# Designing a minibinder for an actinomycete transcriptional regulator

The target is the effector-binding domain of a transcriptional regulator from Actinomycetes.

Target sequence: MALNIAAEERQTVHYIGVPISARFSEFGAPGGPNEAIPRIYQWLGEHQVAPLGGPLYVYRHIGNSDDTVDLTVAVPIAGPVKPTDGLVLGALPAGTYVVGRHVGAPDAIPAAHSEVKKWAEANGHRLDVLEDDNGGLWTGHAEHFLTDPAEEPDRSKWATDLLFKTV

Starting binder: GEFRELIDLFKRMFKENSDQEALRKLYKEIREELKEEEDDDEDDEERREETKELIALFGRLMGRLWFFSFNHIKEKRR

Folding the sequences together gives this model.
């Protein structure tokens, strides 16, 4: 796997998605968060809203010890739209982000997150998270899957941006 | 028109649960047809309605392909 980390200024990214409370162990299982993906793309097609790329997992709360997560599984879009059918509109705020570009199978993404956090600390960046006894409340923390599987079915070649907004 | 034939082919293939490679090929064909439609032909109401229908089907196919790619991997986070 390859991982390139840098700090960069980013503009606001609008998205539409499904807010989900789950456990990380459920992501690859039937009924898990990944089932939101076809639902969102179908909605976009039916409402003539162009997706600006692949799925965007926006993390709000990540638990310490019980595998819990509150996230929005989403797709980026050009600007605000009126969501229906249980979808919500959201945005990644503009600002400075520590961004890890991961190239490789998604199985290696947890290790890549650890490396990005270490890099951020070593380079004096304070990540936008409020820690408490139950975990972290994040602002601007997301994963964006960049590689279109229709073009590249070999997941070992997929690029994923790991986004960590700073304060 | 021509988009109607693509729409009908897609509905048949999707209903029959065609394999992922067949769906990838159809995805690429629809994408190319939609690029050609960007040449402005807004005076044709039938063409506009077929284009809207094709865009909706493209969304369903895109979502299906992403889902296949993710749902067969056990993703462990942190």
């Amino acid at each position: 796997m390859a991982l390139n980390i840098a700090a960069e200024e980013r503009q606001t990214v609008h998205y539409i998605g499904v807010p989900i409370s789950a456990r990380f162990s459920e992501f690859g299982a039937p009924g898990g968060p990944n089932e939101a993906i076809p639902r969102i793309y179908q909605w976009l097609g039916e409402h003539q809203v162009a997706p600006l790329g692949g799925p965007l997992y926006v993390y709000r709360h990540i638990g310490n010890s019980d595998d819990t997560v509150d996230l929005t599984v989403a797709v980026p879009i050009a600007g605000p739209v009126k969501p229906t059918d249980g979808l919500v509109l959201g945005a990644l705020p503009a600002g400075t982000y520590v961004v890890g570009r991961h190239v490789g199978a998604p199985d290696a993404i947890p290790a890549a997150h650890s490396e990005v956090k270490k890099w951020a600390e070593a380079n004096g960046h304070r990540l936008d998270v409020l820690e408490d006894d139950n975990g972290g409340l994040w602002t601007g923390h997301a994963e964006h899957f960049l590689t279109d599987p229709a073009e590249e079915p070999d997941r070992s070649k997929w690029a994923t941006d790991l986004l960590f907004k700073t304060v | 028109g021509e988009f109607r034939e693509l729409i009908d082919l897609f509905k048949r293939m999707f209903k029959e649960n065609s394999d992922q490679e067949a769906l990838r090929k159809l995805y690429k064909e629809i994408r190319e047809e939609l690029k050609e439609e960007e040449d402005d032909d807004e005076d044709d109401e039938e063409r506009r309605e077929e284009t809207k229908e094709l865009i909706a089907l493209f969304g369903r196919l895109m979502g299906r392909l992403w889902f296949f790619s993710f749902n067969h991997i056990k993703e462990k986070r942190r």

Every structure and binding effect described here is a computational prediction, not a measurement.

## Helix 3 and its neighbours on helix 2

When Trp66→Phe is introduced into the starting binder, our initial working design, predicted binding declines sharply. This helix 3 tryptophan lies among the target's Tyr41, Pro55, Phe145, Pro149 and Trp158. The variant cannot be placed reliably, but a smaller ring probably leaves that pocket underfilled.

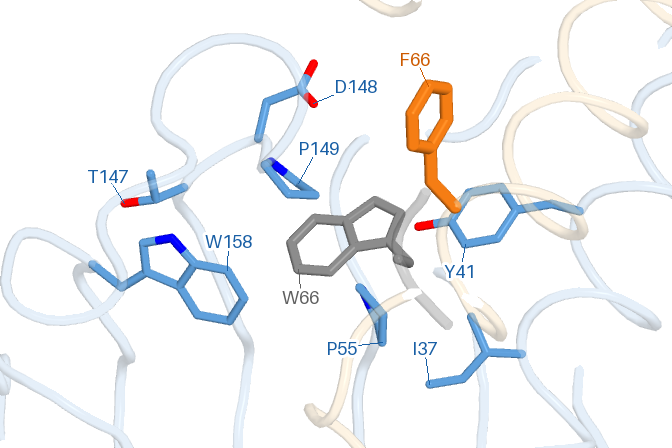
Trp66→Phe laid onto the earlier pose near target Tyr41, Pro55 and Trp158, with the old side chain gray, the new one orange and target residues blue. These views use one predicted model apiece and draw its polar contacts as dashes; the text goes by what most predictions agree on, which may be fewer bonds.

The binder with Gly63→Pro/Ser69→Asp is predicted to underperform the working design badly. Gly63 grazes the target's Pro38 and Tyr41, while Ser69 meets Pro149 and Trp158. No trustworthy pose emerges; either a proline within the helix or a charge against those rings could be responsible.

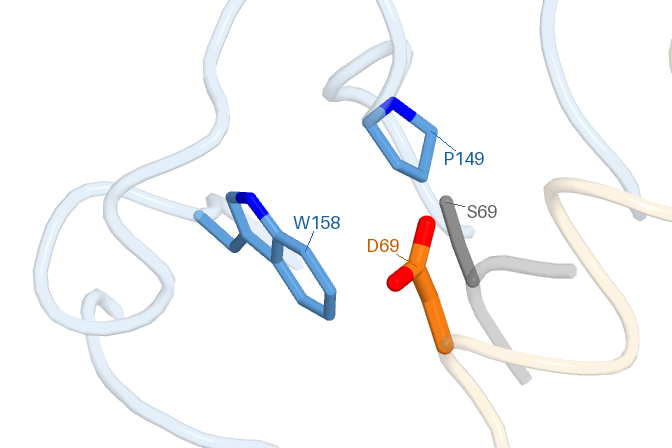
Ser69→Asp beside target Pro149 and Trp158.

Compared with the working design, Leu65→Glu/Phe67→Leu is computed to bind less well. Leu65 only brushes the target's Pro149 and Ala150, whereas Phe67 covers Asn34, Glu35 and Pro38. The new placement is uncertain, though lost aromatic surface and added negative charge are both plausible costs.

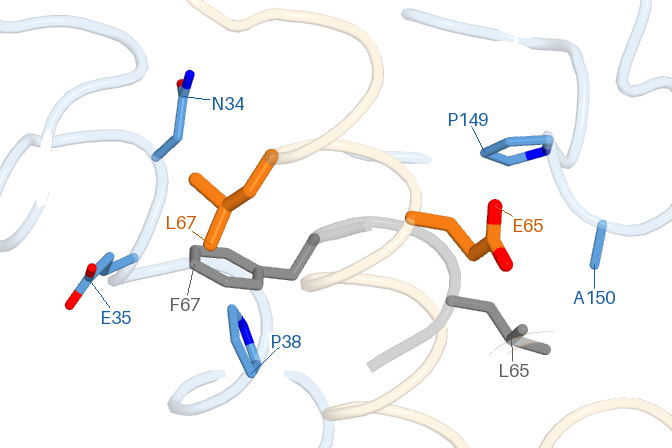
Leu65→Glu/Phe67→Leu with target Asn34, Glu35, Pro38, Pro149 and Ala150.

Lys52→Arg gives an about equally effective binder in the prediction and is not kept. Both residues rest against the target's Gln48 and hydrogen-bond to it through their backbone, which needs no particular side chain. A new salt bridge from binder Arg31 to target Asp148 brings no evident benefit.

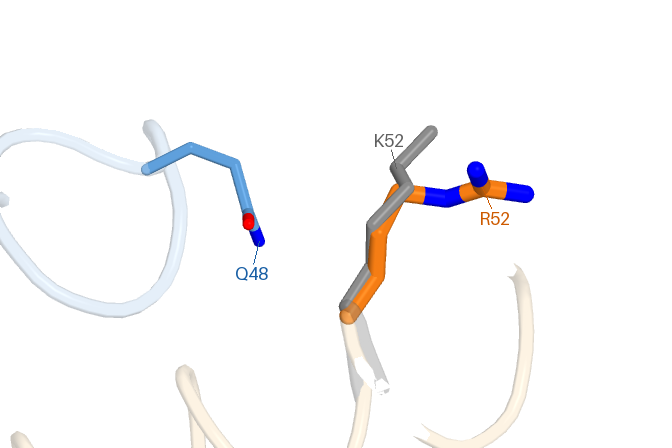
Lys52→Arg beside target Gln48.

The Tyr27→Glu/Asn71→Gln variant is expected to bind much more weakly. Tyr27, on helix 2, hydrogen-bonds to the target's Asp148 and leans on Ala150; Asn71 scarcely reaches Asn34. The pose is unresolved, but glutamate near that acidic loop may be repelled.

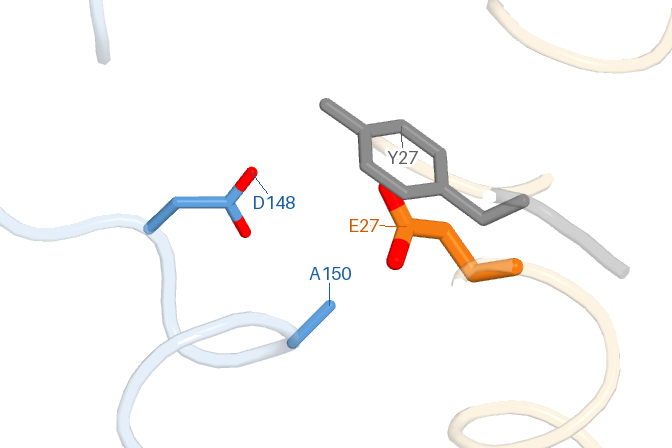
Tyr27→Glu with target Asp148 and Ala150.

For Arg31→Pro/Ile55→Glu, the prediction falls far short of the working design. The pair removes a salt bridge to the target's Glu151 and a nonpolar contact with Gly45 and Gln48. Proline may also distort helix 2, though no dependable structure shows this.

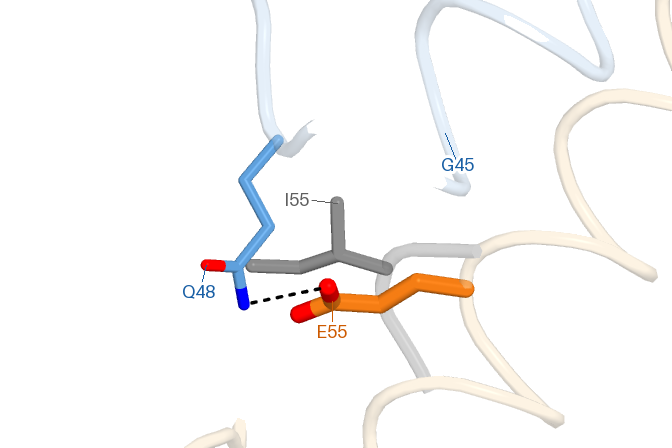
Ile55→Glu near target Gly45 and Gln48.

With Arg31→Met/Gly63→Lys, modelled binding drops steeply and the placement is unclear. Methionine cannot form the salt bridge to target Glu151, and lysine may crowd the target helix that Gly63 faces.

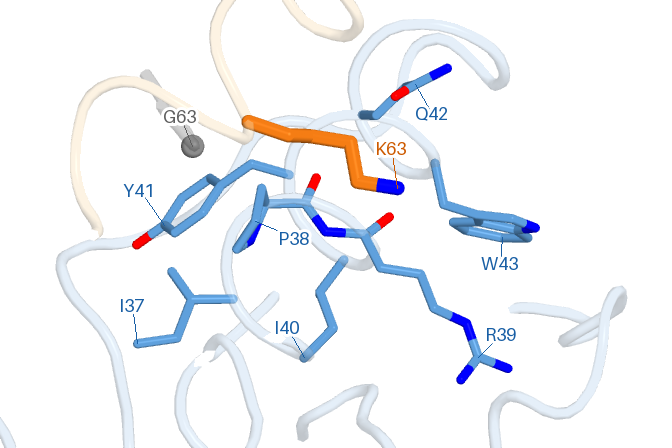
Gly63→Lys laid onto the earlier pose, near target Ile37, Pro38 and Tyr41.

The binder with Gly63→Ile/Arg77→Gln is also predicted to do far worse, with no reliable pose. Arg77, in the binder's tail, touches the target's Phe24, hydrogen-bonds to its Tyr59 and pairs with Glu143, a salt bridge glutamine cannot make. Position 63 may have room only for glycine, but it never changes alone.

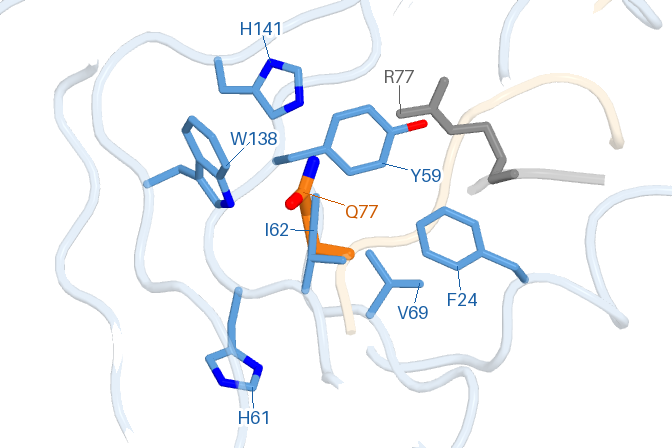
Arg77→Gln laid onto the earlier pose, near target Phe24, Tyr59 and His141.

Set against the working design, Ala56→Ser is computed to bind worse. Ala56 sits against the target's Glu46. Serine is more polar and less favourable in a helix, which may matter, but without a credible pose the contacts cannot explain the loss.

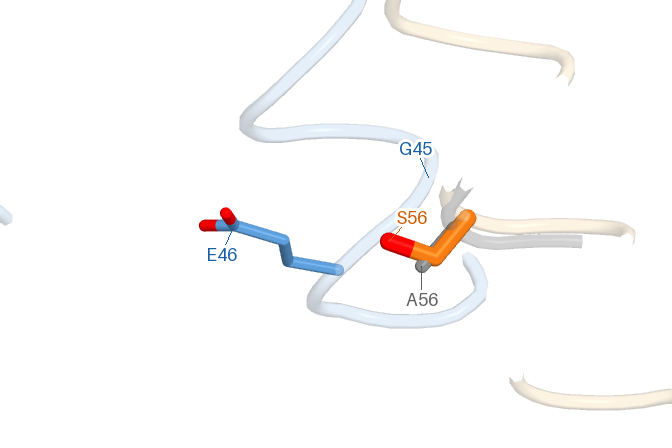
Ala56→Ser beside target Gly45 and Glu46.

Ala56→Val/Leu65→Ala makes a much weaker binder in the prediction, again with no settled placement. Branched valine may fit poorly in the helix opposite target Glu46, while alanine gives up leucine's light touch on Pro149 and Ala150.

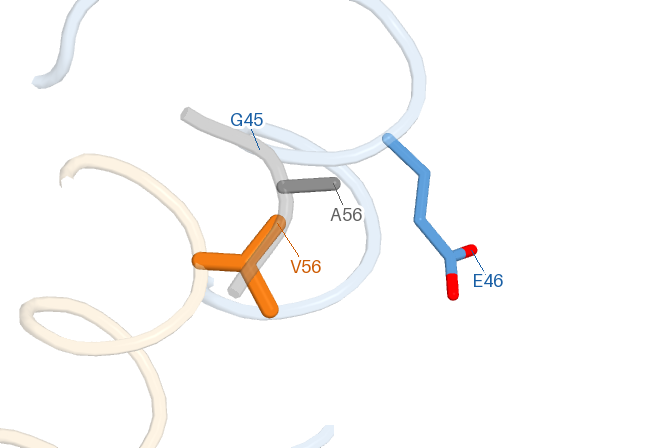
Ala56→Val beside target Gly45 and Glu46.

## The aromatic pocket and the acidic loop

The Arg31→Lys/Phe70→Gln variant is expected to bind far more strongly, and it becomes the working design. Lys31 preserves the salt bridge to target Glu151. Gln70 gives up phenylalanine's contacts with the target's Pro55 and Trp158 but stays against Ile37, Tyr57 and Phe145. It also hydrogen-bonds to Tyr57 and, through its backbone, to Asn34. An amide may suit this partly polar site better than a ring, although neither change is tested alone.

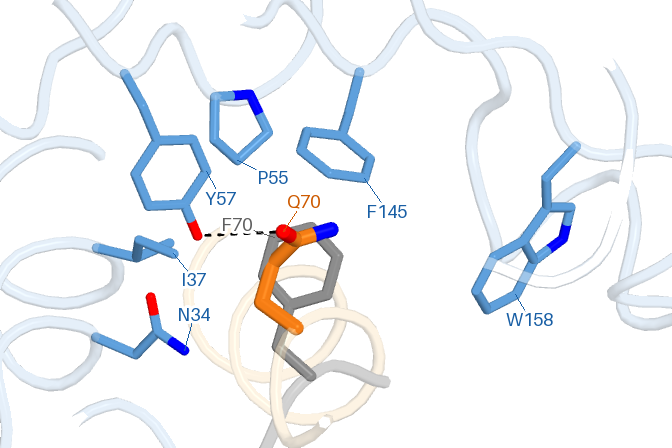
Phe70→Gln among target Asn34, Ile37, Tyr57 and Phe145.

For Lys31→Phe/Trp66→Tyr, predicted binding lies far below that of the new working design, and the pose is indeterminate. The charge facing target Glu151 disappears, and a single ring again replaces the indole. The result fits a need for tryptophan's breadth, but either change could contribute.

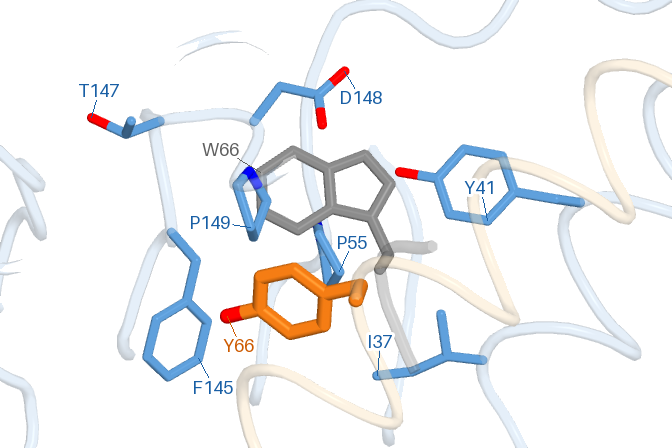
Trp66→Tyr among target Tyr41, Pro55, Phe145 and Pro149.

When Ile55→Val/Leu65→Gln is introduced, computed binding falls heavily and no convincing complex forms. Ile55 now only skims the target's Gly45 and Gln48, as Leu65 does Pro149 and Ala150. Such slight contacts do not explain the loss; these residues may support the binder's own fold.

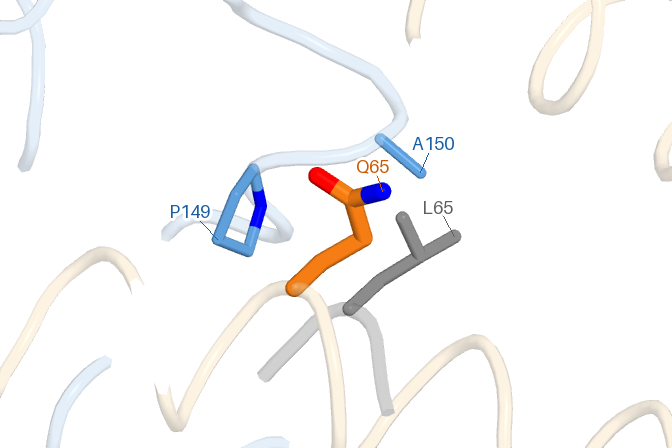
Leu65→Gln near target Pro149 and Ala150.

The binder with Arg60→Phe is predicted to underperform by a wide margin. The ring keeps arginine's contact with target Gln42 and adds Pro38. Several contacts appear elsewhere, while binder Met62 loses target Pro51. The contacts offer no clear explanation, though this site may prefer a polar side chain.

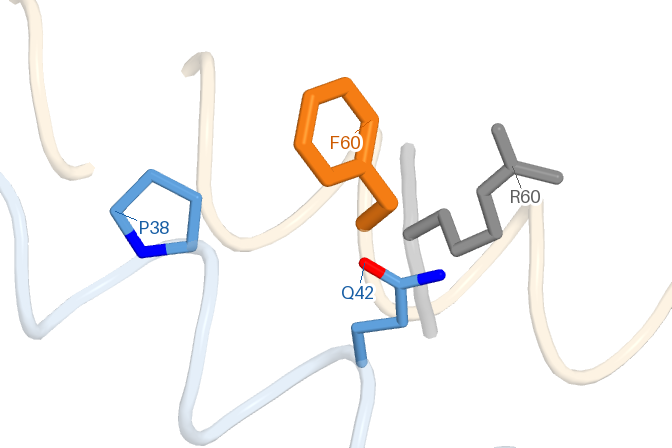
Arg60→Phe against target Pro38 and Gln42.

Compared with the working design, Lys28→Arg is predicted to bind about as well and is set aside. This helix 2 position trades contact with the target's Glu151 for a hydrogen bond to the Ala150 backbone, and binder Arg24 gains one to the Pro149 backbone. Either basic residue seems acceptable beside this acidic loop.

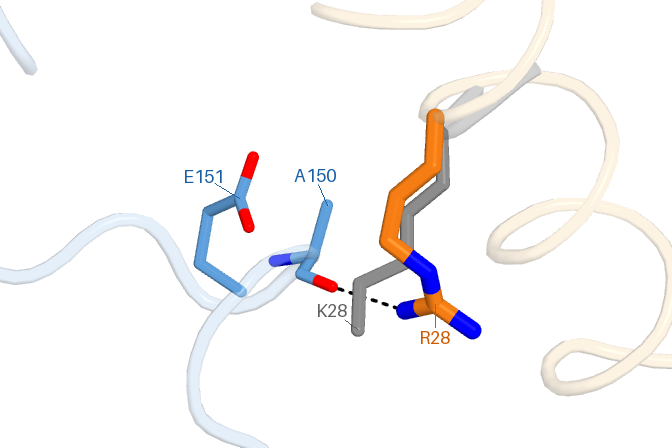
Lys28→Arg with target Ala150 and Glu151.

## Along helix 3 to the tail

Gly59→Tyr gives a stronger binder in the prediction and is carried forward. Glycine hardly reaches the target's Tyr41, Gln42 and Gly45, whereas tyrosine lies across Leu44, Gly45, Ala50 and Pro51. The ring probably fills a vacant, largely nonpolar patch. Nearby, binder Ala56 shifts from target Glu46 to Gly45.

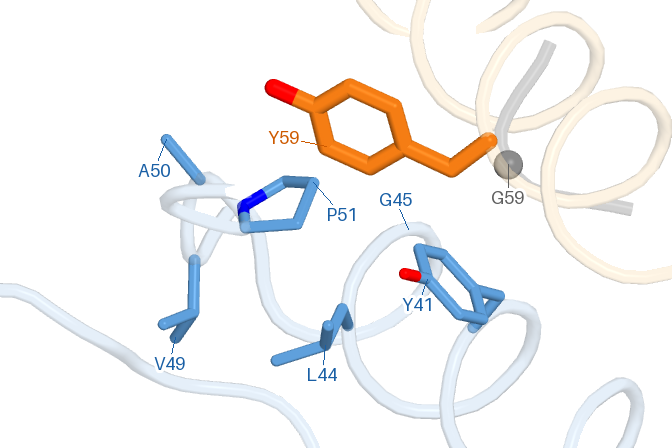
Gly59→Tyr with target Leu44, Gly45, Ala50 and Pro51.

The Met62→Lys/His72→Glu variant is expected to bind more strongly, and both changes join the working design. Lys62 retains methionine's contact with the target's Tyr41 and adds a salt bridge to Asp148. Glu72 only grazes target Arg155, against which histidine rested. Binder Tyr27 also gains a hydrogen bond to target Glu151. The salt bridge is an attractive explanation, but the two changes cannot be separated.

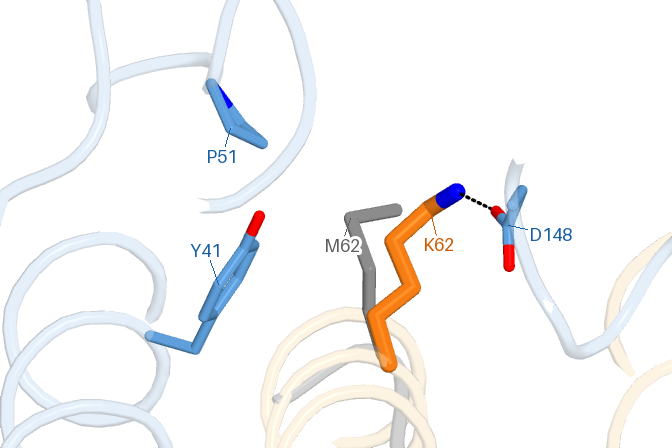
Met62→Lys with target Tyr41, Pro51 and Asp148.

For Ala56→Lys/Lys74→Trp, predicted binding is weaker than the working design's. Lys56 touches the target's Glu46 instead of Gly45. In the tail, Trp74 loses a backbone hydrogen bond to target Asp107 but meets Phe24, Phe27 and Tyr57, hydrogen-bonding to the last. Binder Glu72 gains a salt bridge to target Arg155, yet the binder's Tyr27, Lys52 and Tyr59 each lose a contact. Accommodating the larger side chains may disturb the wider fit.

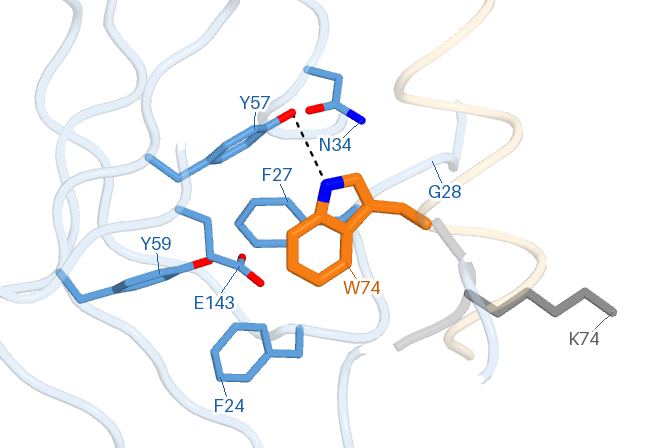
Lys74→Trp near target Phe24, Phe27 and Tyr57, with the old binder laid onto the new pose.

## The resulting interface

The best design carries Arg31→Lys/Gly59→Tyr/Met62→Lys/Phe70→Gln/His72→Glu. It is predicted to bind far better than the starting binder, and its interface is modelled with confidence.

Final binder: GEFRELIDLFKRMFKENSDQEALRKLYKEIKEELKEEEDDDEDDEERREETKELIALFYRLKGRLWFFSQNEIKEKRR

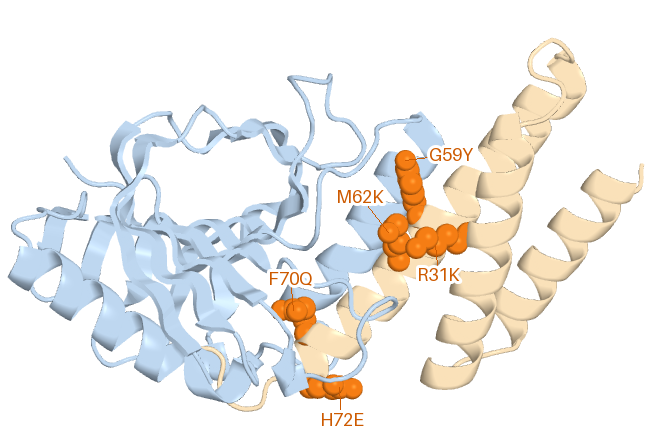
The final complex, with the target pale blue, the binder pale orange and side chains that differ from the start as orange spheres.

The predictions favor a binder anchored by helix 3, with tryptophan at 66 in the pocket lined by the target's Tyr41, Pro55 and Phe145, and a large ring at 59 over Leu44, Ala50 and Pro51. With less certainty, since the changes come in pairs, they favor a hydrogen-bonding amide at 70 by target Tyr57 and phenylalanine at 67 against Pro38. The target's acidic Asp148 and Glu151 appear to want positive charge at binder positions 62 and 31, and a hydrogen-bond donor such as Tyr27.

The predictions argue against a smaller ring at 66, phenylalanine at 60 and serine in place of Ala56. Paired changes also counsel against helix prolines, bulk at 63, replacing Ile55 or Leu65, and acidic residues facing the acidic loop. Extra contacts alone are no guarantee of better predicted binding.